Interface swaps in a nanobody against a DUF2384 protein

The target is a DUF2384 domain-containing protein from a Gemmatimonadota bacterium.

Target sequence: MSQPATATMQTPDRRTARAQSHLRMIRAGVRSDRGIADVLGVSHSQVSRWRKGQRPDRANADRLAGLALVVEMLLRWLDADIVEGWLTGANAHLDGATPSYFIQHSRMAEVVGAVEAMKTGVFA

Starting nanobody, numbered sequentially along the chain: QVQLVESGGGMVQPGGSLRLSCAASGFTFSKYNMHWVRRAPGKGPEWVSTIRSNGGYASYADSVEGRFTISRDNAKNTLYLQMNSLKPEDTALYYCAKIGGLIGSPLASYWGQGTQVTVSS

Folding the sequences together gives this model.
């Protein structure tokens, strides 16, 4: 009668486990699934499904890892409530484009460069 | 209005130690990350260290890591910088700072008048 498989949560594979870990890090700066979805250019339900254990494809796994790195870099010195605004706002070091645009196009190196450039300029 | 008042600077010999303090007012101190920034003679500002609002994580510029320790007392609205193994290169005006948020494209920052640290033999 009872479902025997419900007694044991499946161990996720490495890509799924990494995505869940990255989502936890991202959530420290981008405080909603809707916000995360907007930054990544995916549906709101997609972020929820990854959180619940759906396996991301390679491209989205890479974007999750890159966004987690960027959020971690930002949180070392920015207040958490600024992080989403920085990711979605026009950025002079990106020629007026947004960090989210570069994230959605898998161009994380440009975003990391913008973080480093901001660190030089915010205290000038 | 945000006010930040640094103190504790002075003259020390190489290898010496100093502890800087920053009294904060005009904002809810415990909600914001705080920073130390320094300006050496004839140079622009250099980020030194950051501590999270709850005090649970700190980061440092490579030039000071292992020698400087940032801390905060949220009950006293006070930020600290313990500076050990001081070198002549650490000679600078030291400021505590708060990032205020996005204003147009660049982030705004607030800092006080600074406290002078001079390391010389």
């Amino acid at each position: 009668m009872s479902q025997p498989a419900t007694a044991t949560m499946q161990t996720p594979d490495r890509r799924t486990a990494r995505a869940q870990s990255h989502l936890r890090m991202i959530r420290a700066g981008v405080r909603s699934d809707r916000g995360i979805a907007d930054v990544l250019g995916v549906s709101h339900s997609q972020v929820s499904r990854w959180r619940k254990g759906q396996r991301p494809d390679r491209a989205n796994a890479d974007r999750l890892a890159g966004l987690a790195l960027v959020v971690e870099m930002l949180l070392r010195w920015l207040d958490a409530d600024i992080v989403e605004g920085w990711l979605t706002g026009a950025n002079a070091h990106l020629d007026g484009a947004t960090p989210s645009y570069f994230i959605q196009h898998s161009r994380m190196a440009e975003v990391v460069g913008a973080v480093e450039a901001m660190k030089t300029g915010v205290f000038a | 209005q945000v006010q930040l008042v640094e103190s504790g600077g002075g003259m020390v010999q190489p290898g010496g130690s100093l502890r800087l303090s920053c009294a904060a007012s005009g904002f809810t101190f415990s909600k914001y990350n705080m920073h130390w920034v320094r300006r050496a003679p004839g140079k622009g500002p250099e980020w030194v260290s950051t501590i999270r609002s709850n005090g649970g994580y700190a980061s440092y510029a490579d030039s000071v890591e292992g020698r400087f320790t940032i801390s905060r007392d949220n009950a006293k609205n006070t930020l600290y910088l313990q500076m050990n193994s001081l070198k002549p290169e650490d000679t600078a005006l030291y400021y505590c700072a708060k990032i205020g948020g996005l204003i147009g494209s660049p982030l705004a920052s607030y800092w006080g008048q600074g406290t002078q640290v001079t390391v010389s033999s």

Every structure and binding outcome here is computed, not measured.

1. The first mutant is H35F+R52G+I99K. Binder His35 and Ile99 both rest against target Trp77 and Phe123, with Ile99 also reaching Leu78 and Val122, while Arg52 grazes target Leu75. Engineered into the starting design, these swaps are predicted to loosen binding. No reliable pose emerges. A lysine charge among hydrophobic side chains is a plausible cause, though its effect is not isolated.

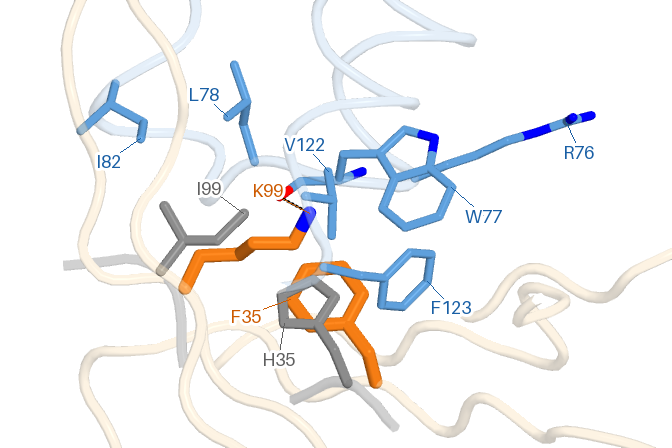
I99K and H35F near target Trp77, Leu78, Val122 and Phe123, with old side chains gray, new ones orange and target residues blue. In every panel, a dashed line is a polar contact in that particular model; the text counts only contacts that most of the models share.

2. Y57V+S59P changes CDR2, where Tyr57 lies against and hydrogen-bonds to target Arg76, which Ser59 only brushes. Should the binder carry this pair, its predicted affinity falls. The binding mode is uncertain, but valine lacks both the ring and the hydroxyl that suit an arginine partner.

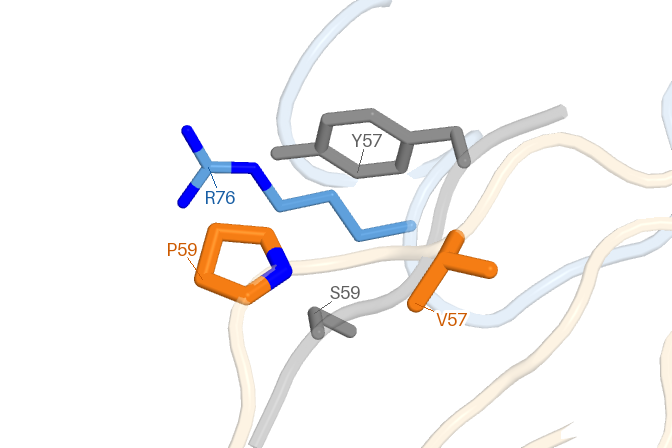
Y57V and S59P beside target Arg76.

3. In Y32L+R52Y+G101A, the outgoing Tyr32 leans on target Asp79, while Arg52 and Gly101 skim target Leu75 and Ile82, respectively. Modelled binding worsens. Without a dependable pose, the contacts cannot say why.

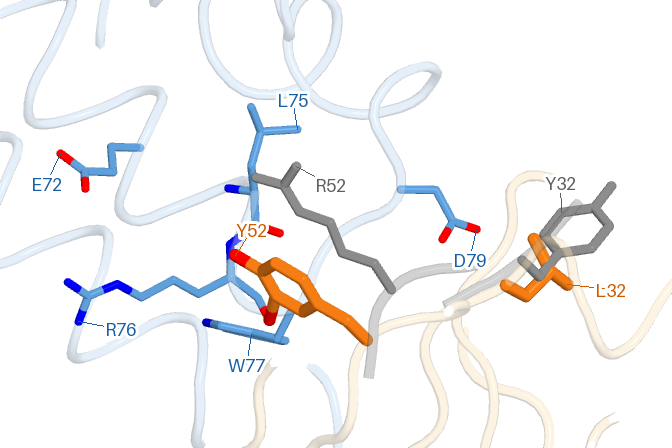
R52Y and Y32L near target Leu75, Arg76 and Asp79.

4. Y32H+R52T revisits the CDR1 tyrosine on target Asp79 and the CDR2 arginine near target Leu75. The model estimates that the pair boosts binding, so this becomes the working design. His32 keeps the Asp79 contact and adds a hydrogen bond, Thr52 lightly touches target Leu75 and Arg76, and binder Asn33 gains a bond to the Leu75 backbone. A donor facing the carboxylate probably helps, though the smaller residue at 52 may also matter.

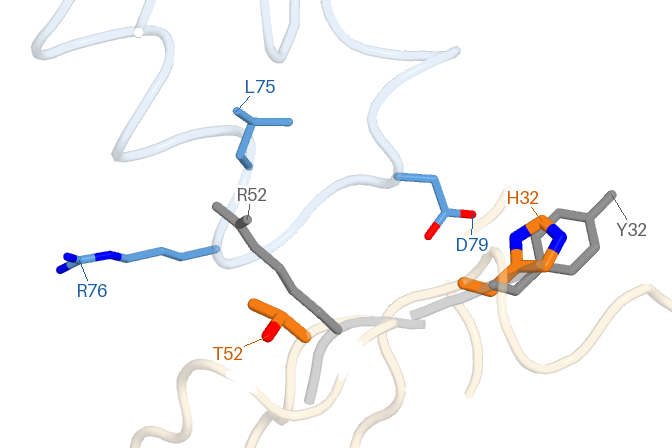
Y32H and R52T with target Leu75, Arg76 and Asp79.

5. Next comes K31T+T50Q+Y57A+L107M. Binder Lys31 grazes target Asp79, Thr50 grazes target Arg76, Tyr57 bonds to that arginine, and Leu107 sits against target Leu78 and Met118. The forecast on this target is a large impairment. No trustworthy pose results, but removing the Tyr57 ring or disturbing the leucine's fit could contribute.

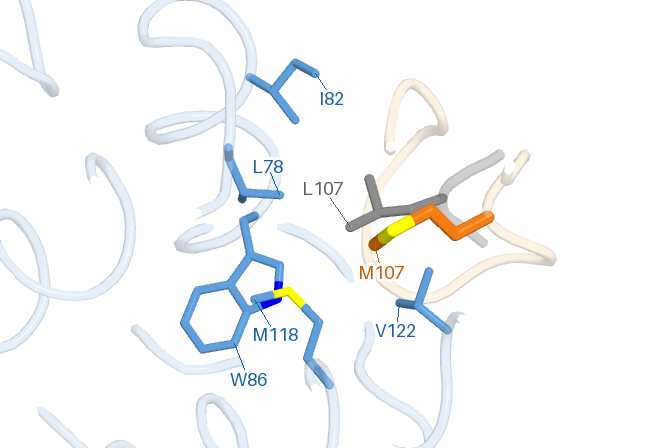
L107M among target Leu78, Met118 and Val122.

6. H32N+H35Y replaces the histidine bonded to target Asp79 and the one against target Trp77 and Phe123. So modified, the binder is expected to bind about as before, and neither swap is kept. Tyr35 retains both aromatic neighbours and bonds to the Trp77 backbone, but Asn32 hardly reaches Asp79. Binder Asn33 gains contact with Asp79 and loses its bond to target Leu75. The gains and losses may cancel.

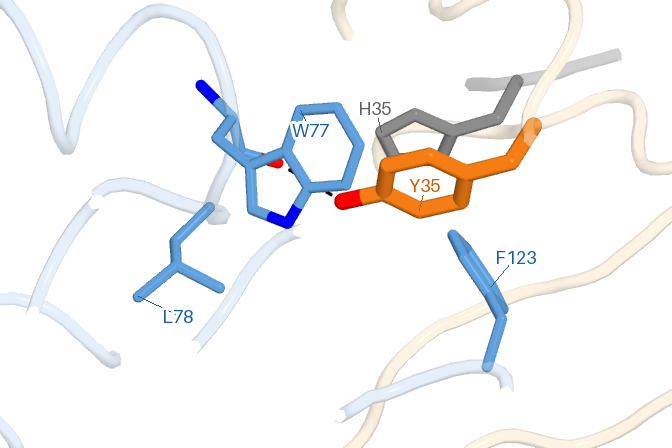
H35Y beside target Trp77, Leu78 and Phe123.

7. In N54D+G100A+S109P, Asn54 has no lasting contact, Gly100 brushes target Ile82, and Ser109 touches target Phe123 while bonding to the Val122 backbone. Built into the working design, the swaps tighten predicted binding, and all are carried forward. Pro109 gives up the hydrogen bond but stays on Phe123, and contacts at 54 and 100 are unchanged. Binder Thr50 gains a bond to target Trp77, and Leu107 regains target Val122. Proline and alanine may stiffen CDR3 in a suitable shape.

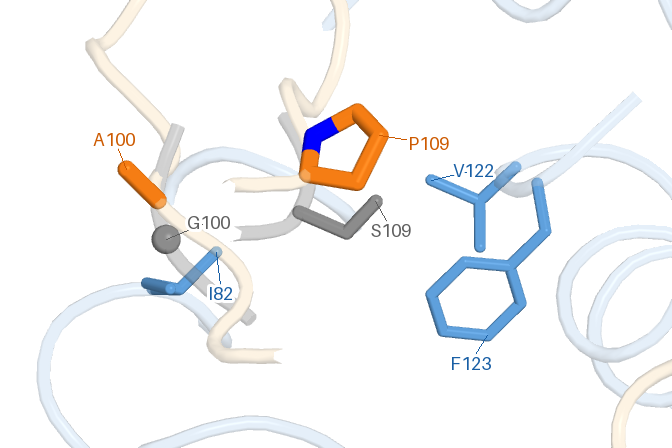
S109P and G100A near target Ile82, Val122 and Phe123.

8. N33Y+P109E replaces the proline on target Phe123 and an asparagine that hydrogen-bonds to the target backbone at Leu75, Trp77 and Leu78. Should the binder carry both, its computed affinity falls sharply. Tyr33 spreads along target Arg76 to Asp79 and keeps the Leu75 bond, but loses those to Trp77 and Leu78. Glu109 still meets Phe123, and the pose shifts. A ring probably cannot replace an amide that both donates and accepts hydrogen bonds, and charge beside Phe123 may add to the cost.

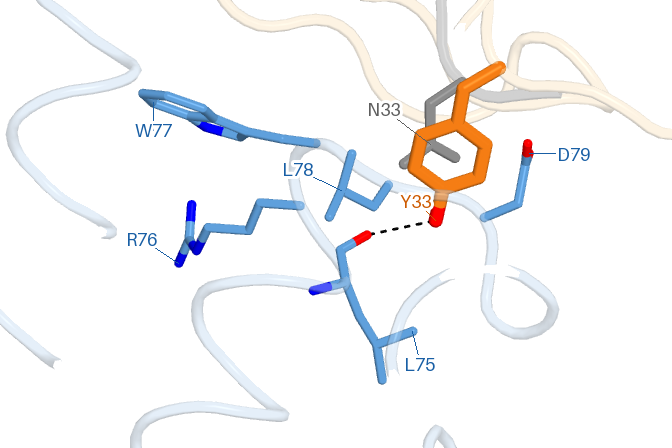
N33Y along target Leu75 to Asp79.

9. H32Y+H35L+A100Y+P109F alters His32 on target Asp79, His35 on target Trp77 and Phe123, Ala100 near target Ile82, and Pro109 on Phe123. Predicted binding worsens greatly. No convincing pose forms, so crowding by the new CDR3 rings is only a guess.

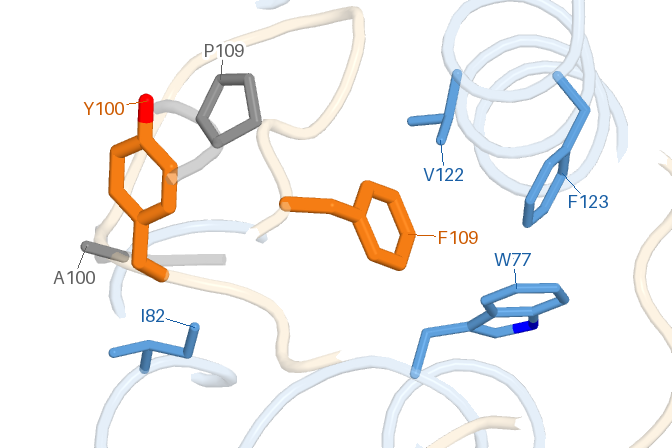
P109F and A100Y near target Trp77, Ile82 and Phe123.

10. K31Y+H35M+L107Y changes the lysine skimming target Asp79, the histidine on target Trp77 and Phe123, and the leucine on target Leu78, Met118 and Val122. The model estimates greatly diminished binding and cannot place the binder reliably. Tyrosine may be too large at 107. Position 35 may prefer a ring, which would fit the tolerated Tyr35 of mutant 6.

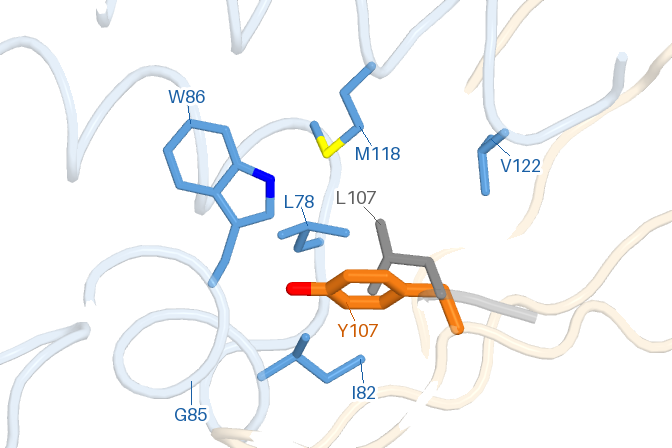
L107Y overlaid on the earlier pose, near target Leu78, Met118 and Val122.

11. A97W+G101L+L107I+P109I lies wholly in CDR3. Ala97 and Pro109 touch target Phe123, Gly101 grazes target Ile82, and Leu107 covers target Leu78, Met118 and Val122. The prediction on this target is a severe impairment, with no settled pose. Tryptophan may overfill the space beside Phe123, although any of the swaps could contribute.

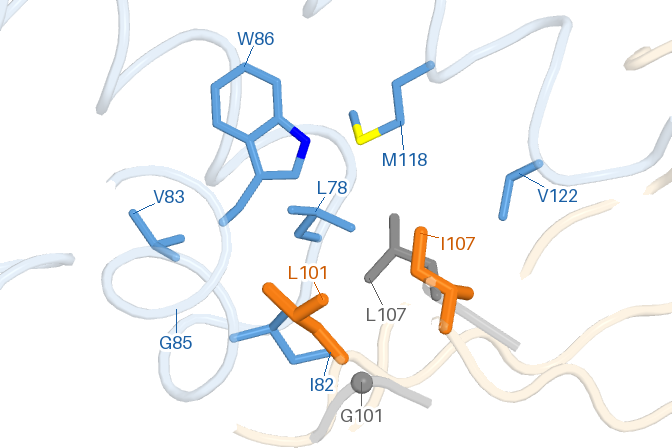
L107I and G101L overlaid on the earlier pose, near target Leu78, Ile82 and Met118.

12. Y57Q+L102I replaces the tyrosine on target Arg76 and a leucine that currently has no stable contact. Introduced into the working design, the pair loosens modelled binding. Gln57 scarcely reaches Arg76, and Ile102 has no steady partner. Binder Thr50 loses its bond to target Trp77, and Ala97 leaves target Phe123. As in mutants 2 and 5, the arginine seems to favor a flat ring alongside it.

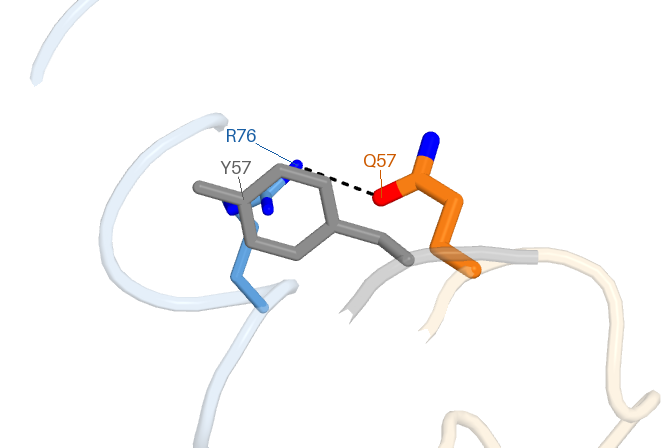
Y57Q beside target Arg76.

13. Y57L+I99N+P109Y changes Tyr57 on target Arg76, Ile99 on target Trp77 and Phe123, and Pro109 on Phe123. Computed binding worsens markedly, and the pose is unresolved. Like lysine in mutant 1, asparagine at 99 puts a polar group where a hydrophobic one probably belongs, though the other swaps may share the blame.

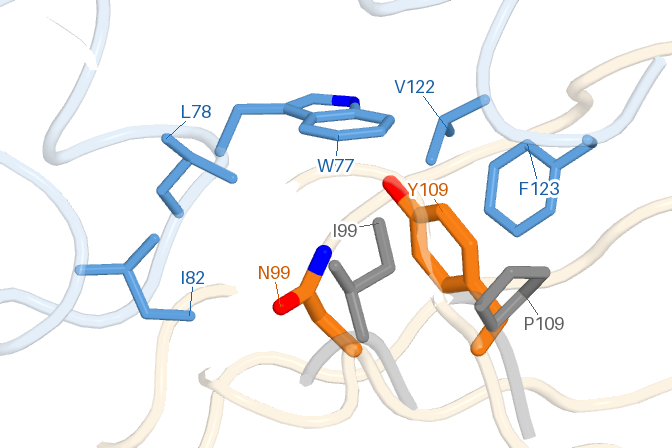
I99N and P109Y overlaid on the earlier pose, near target Trp77, Val122 and Phe123.

14. In H32Y+G101Y+L107I, the outgoing His32 bonds to target Asp79, Gly101 brushes target Ile82, and Leu107 contacts target Leu78, Met118 and Val122. The model estimates that binding diminishes. Tyr101 settles against Leu78, Asp79 and Ile82 and hydrogen-bonds to Asp79, but Tyr32 lacks the histidine's bond and Ile107 makes no steady contact. The new interactions apparently do not repay those losses.

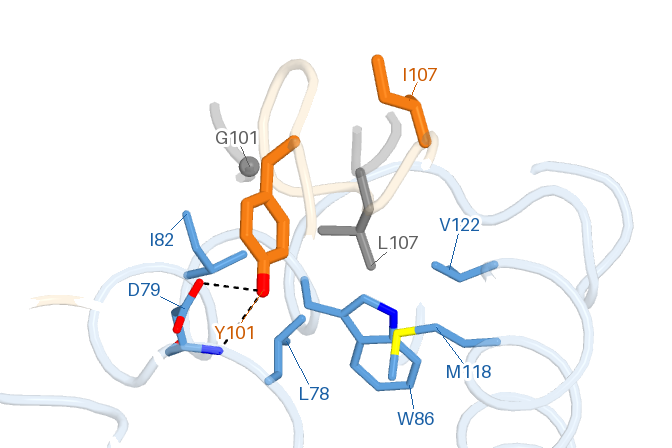
L107I and G101Y with target Leu78, Asp79, Ile82 and Met118.

15. T52Q+L107M+P109Y replaces Thr52, now resting on target Arg76, along with Leu107 on its hydrophobic patch and Pro109 on target Phe123. With these swaps, the binder is expected to bind less readily. Gln52 adds a bond to the target Leu75 backbone, and Tyr109 stays on Phe123. However, Met107 retains only target Met118, and binder Ile99 loses target Trp77 and Phe123. The lost central packing likely outweighs the gains, including new contacts from binder Leu102 to target Ile82 and Gly85.

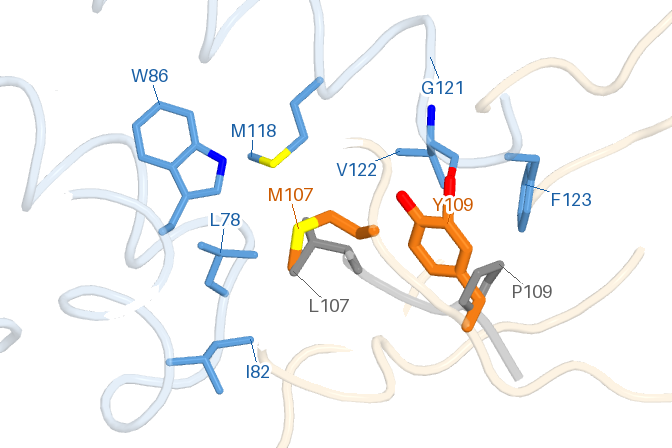
L107M and P109Y near target Met118, Val122 and Phe123.

16. N33D+T50V+I103R+L107F affects the Asn33 bonds to the target backbone, the Thr50 bond to target Trp77 and the Leu107 packing, while Ile103 has no regular partner. Should the binder carry this set, its predicted affinity drops steeply. No credible pose remains. Aspartate and valine side chains cannot donate hydrogen bonds as the originals can, and phenylalanine may crowd position 107.

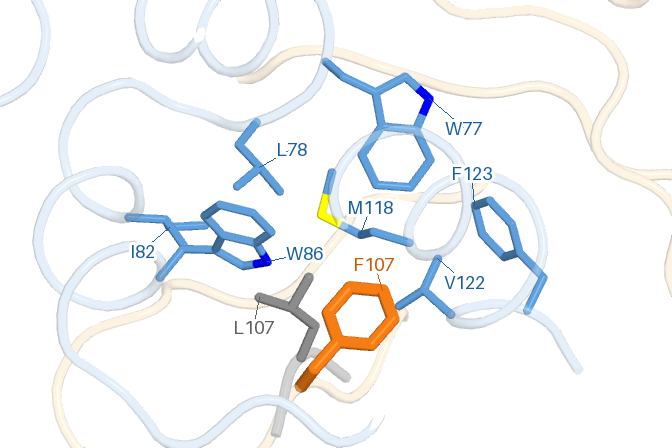
L107F overlaid on the earlier pose, among target Leu78, Trp86, Met118 and Val122.

17. A58T+I103S+S105G+P106G changes residues with no persistent target contact. The predicted verdict is a probable improvement, and the swaps are kept. Only Gly105 reaches the target, lightly touching Gly85, Trp86 and Gly89, so these contacts explain little. A more flexible CDR3 tip may lie more comfortably against that surface.

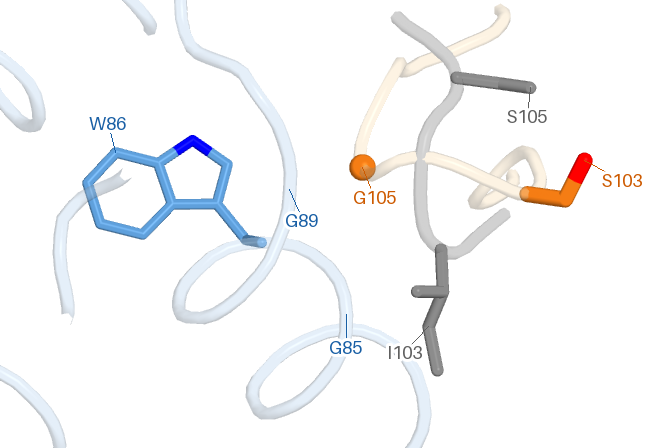
S105G and I103S near target Gly85, Trp86 and Gly89, with the old binder overlaid on the new pose.

The best design overall is mutant 17, which carries Y32H+R52T+N54D+A58T+G100A+I103S+S105G+P106G+S109P. It is predicted to bind far better than the start, with moderate confidence in the modelled interface.

Final sequence: QVQLVESGGGMVQPGGSLRLSCAASGFTFSKHNMHWVRRAPGKGPEWVSTITSDGGYTSYADSVEGRFTISRDNAKNTLYLQMNSLKPEDTALYYCAKIAGLSGGGLAPYWGQGTQVTVSS

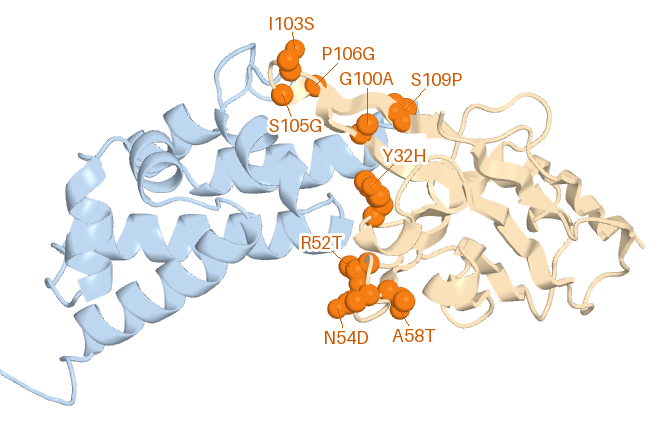
The final complex, with the target pale blue, the binder pale orange and side chains that differ from the start as orange spheres.

The predictions favor a binder that encloses target Phe123 in a mostly hydrophobic pocket, built here from binder His35, Val37, Pro45, Trp47, Ala97, Ile99, Pro109 and Trp111. They point to a ring at 35, a small residue at 97 and a nonpolar one at 99. At 107 they favor leucine against target Leu78, Met118 and Val122, since even isoleucine and methionine appear only in mutants predicted to be weaker.

On the polar side, they favor Asn33 bonding to the target backbone, His32 bonding to target Asp79, Thr50 bonding to target Trp77, and Tyr57 with a compact Thr52 against target Arg76. Small residues seem to suit the CDR3 tip, where Gly104 of the final design shares a backbone hydrogen bond with target Ala90.

The predictions argue against adding charge or bulk around Phe123, replacing binder Asn33 or Tyr57, and trading central packing for new hydrogen bonds. Because every mutant combines swaps, each preference for a single position remains an inference.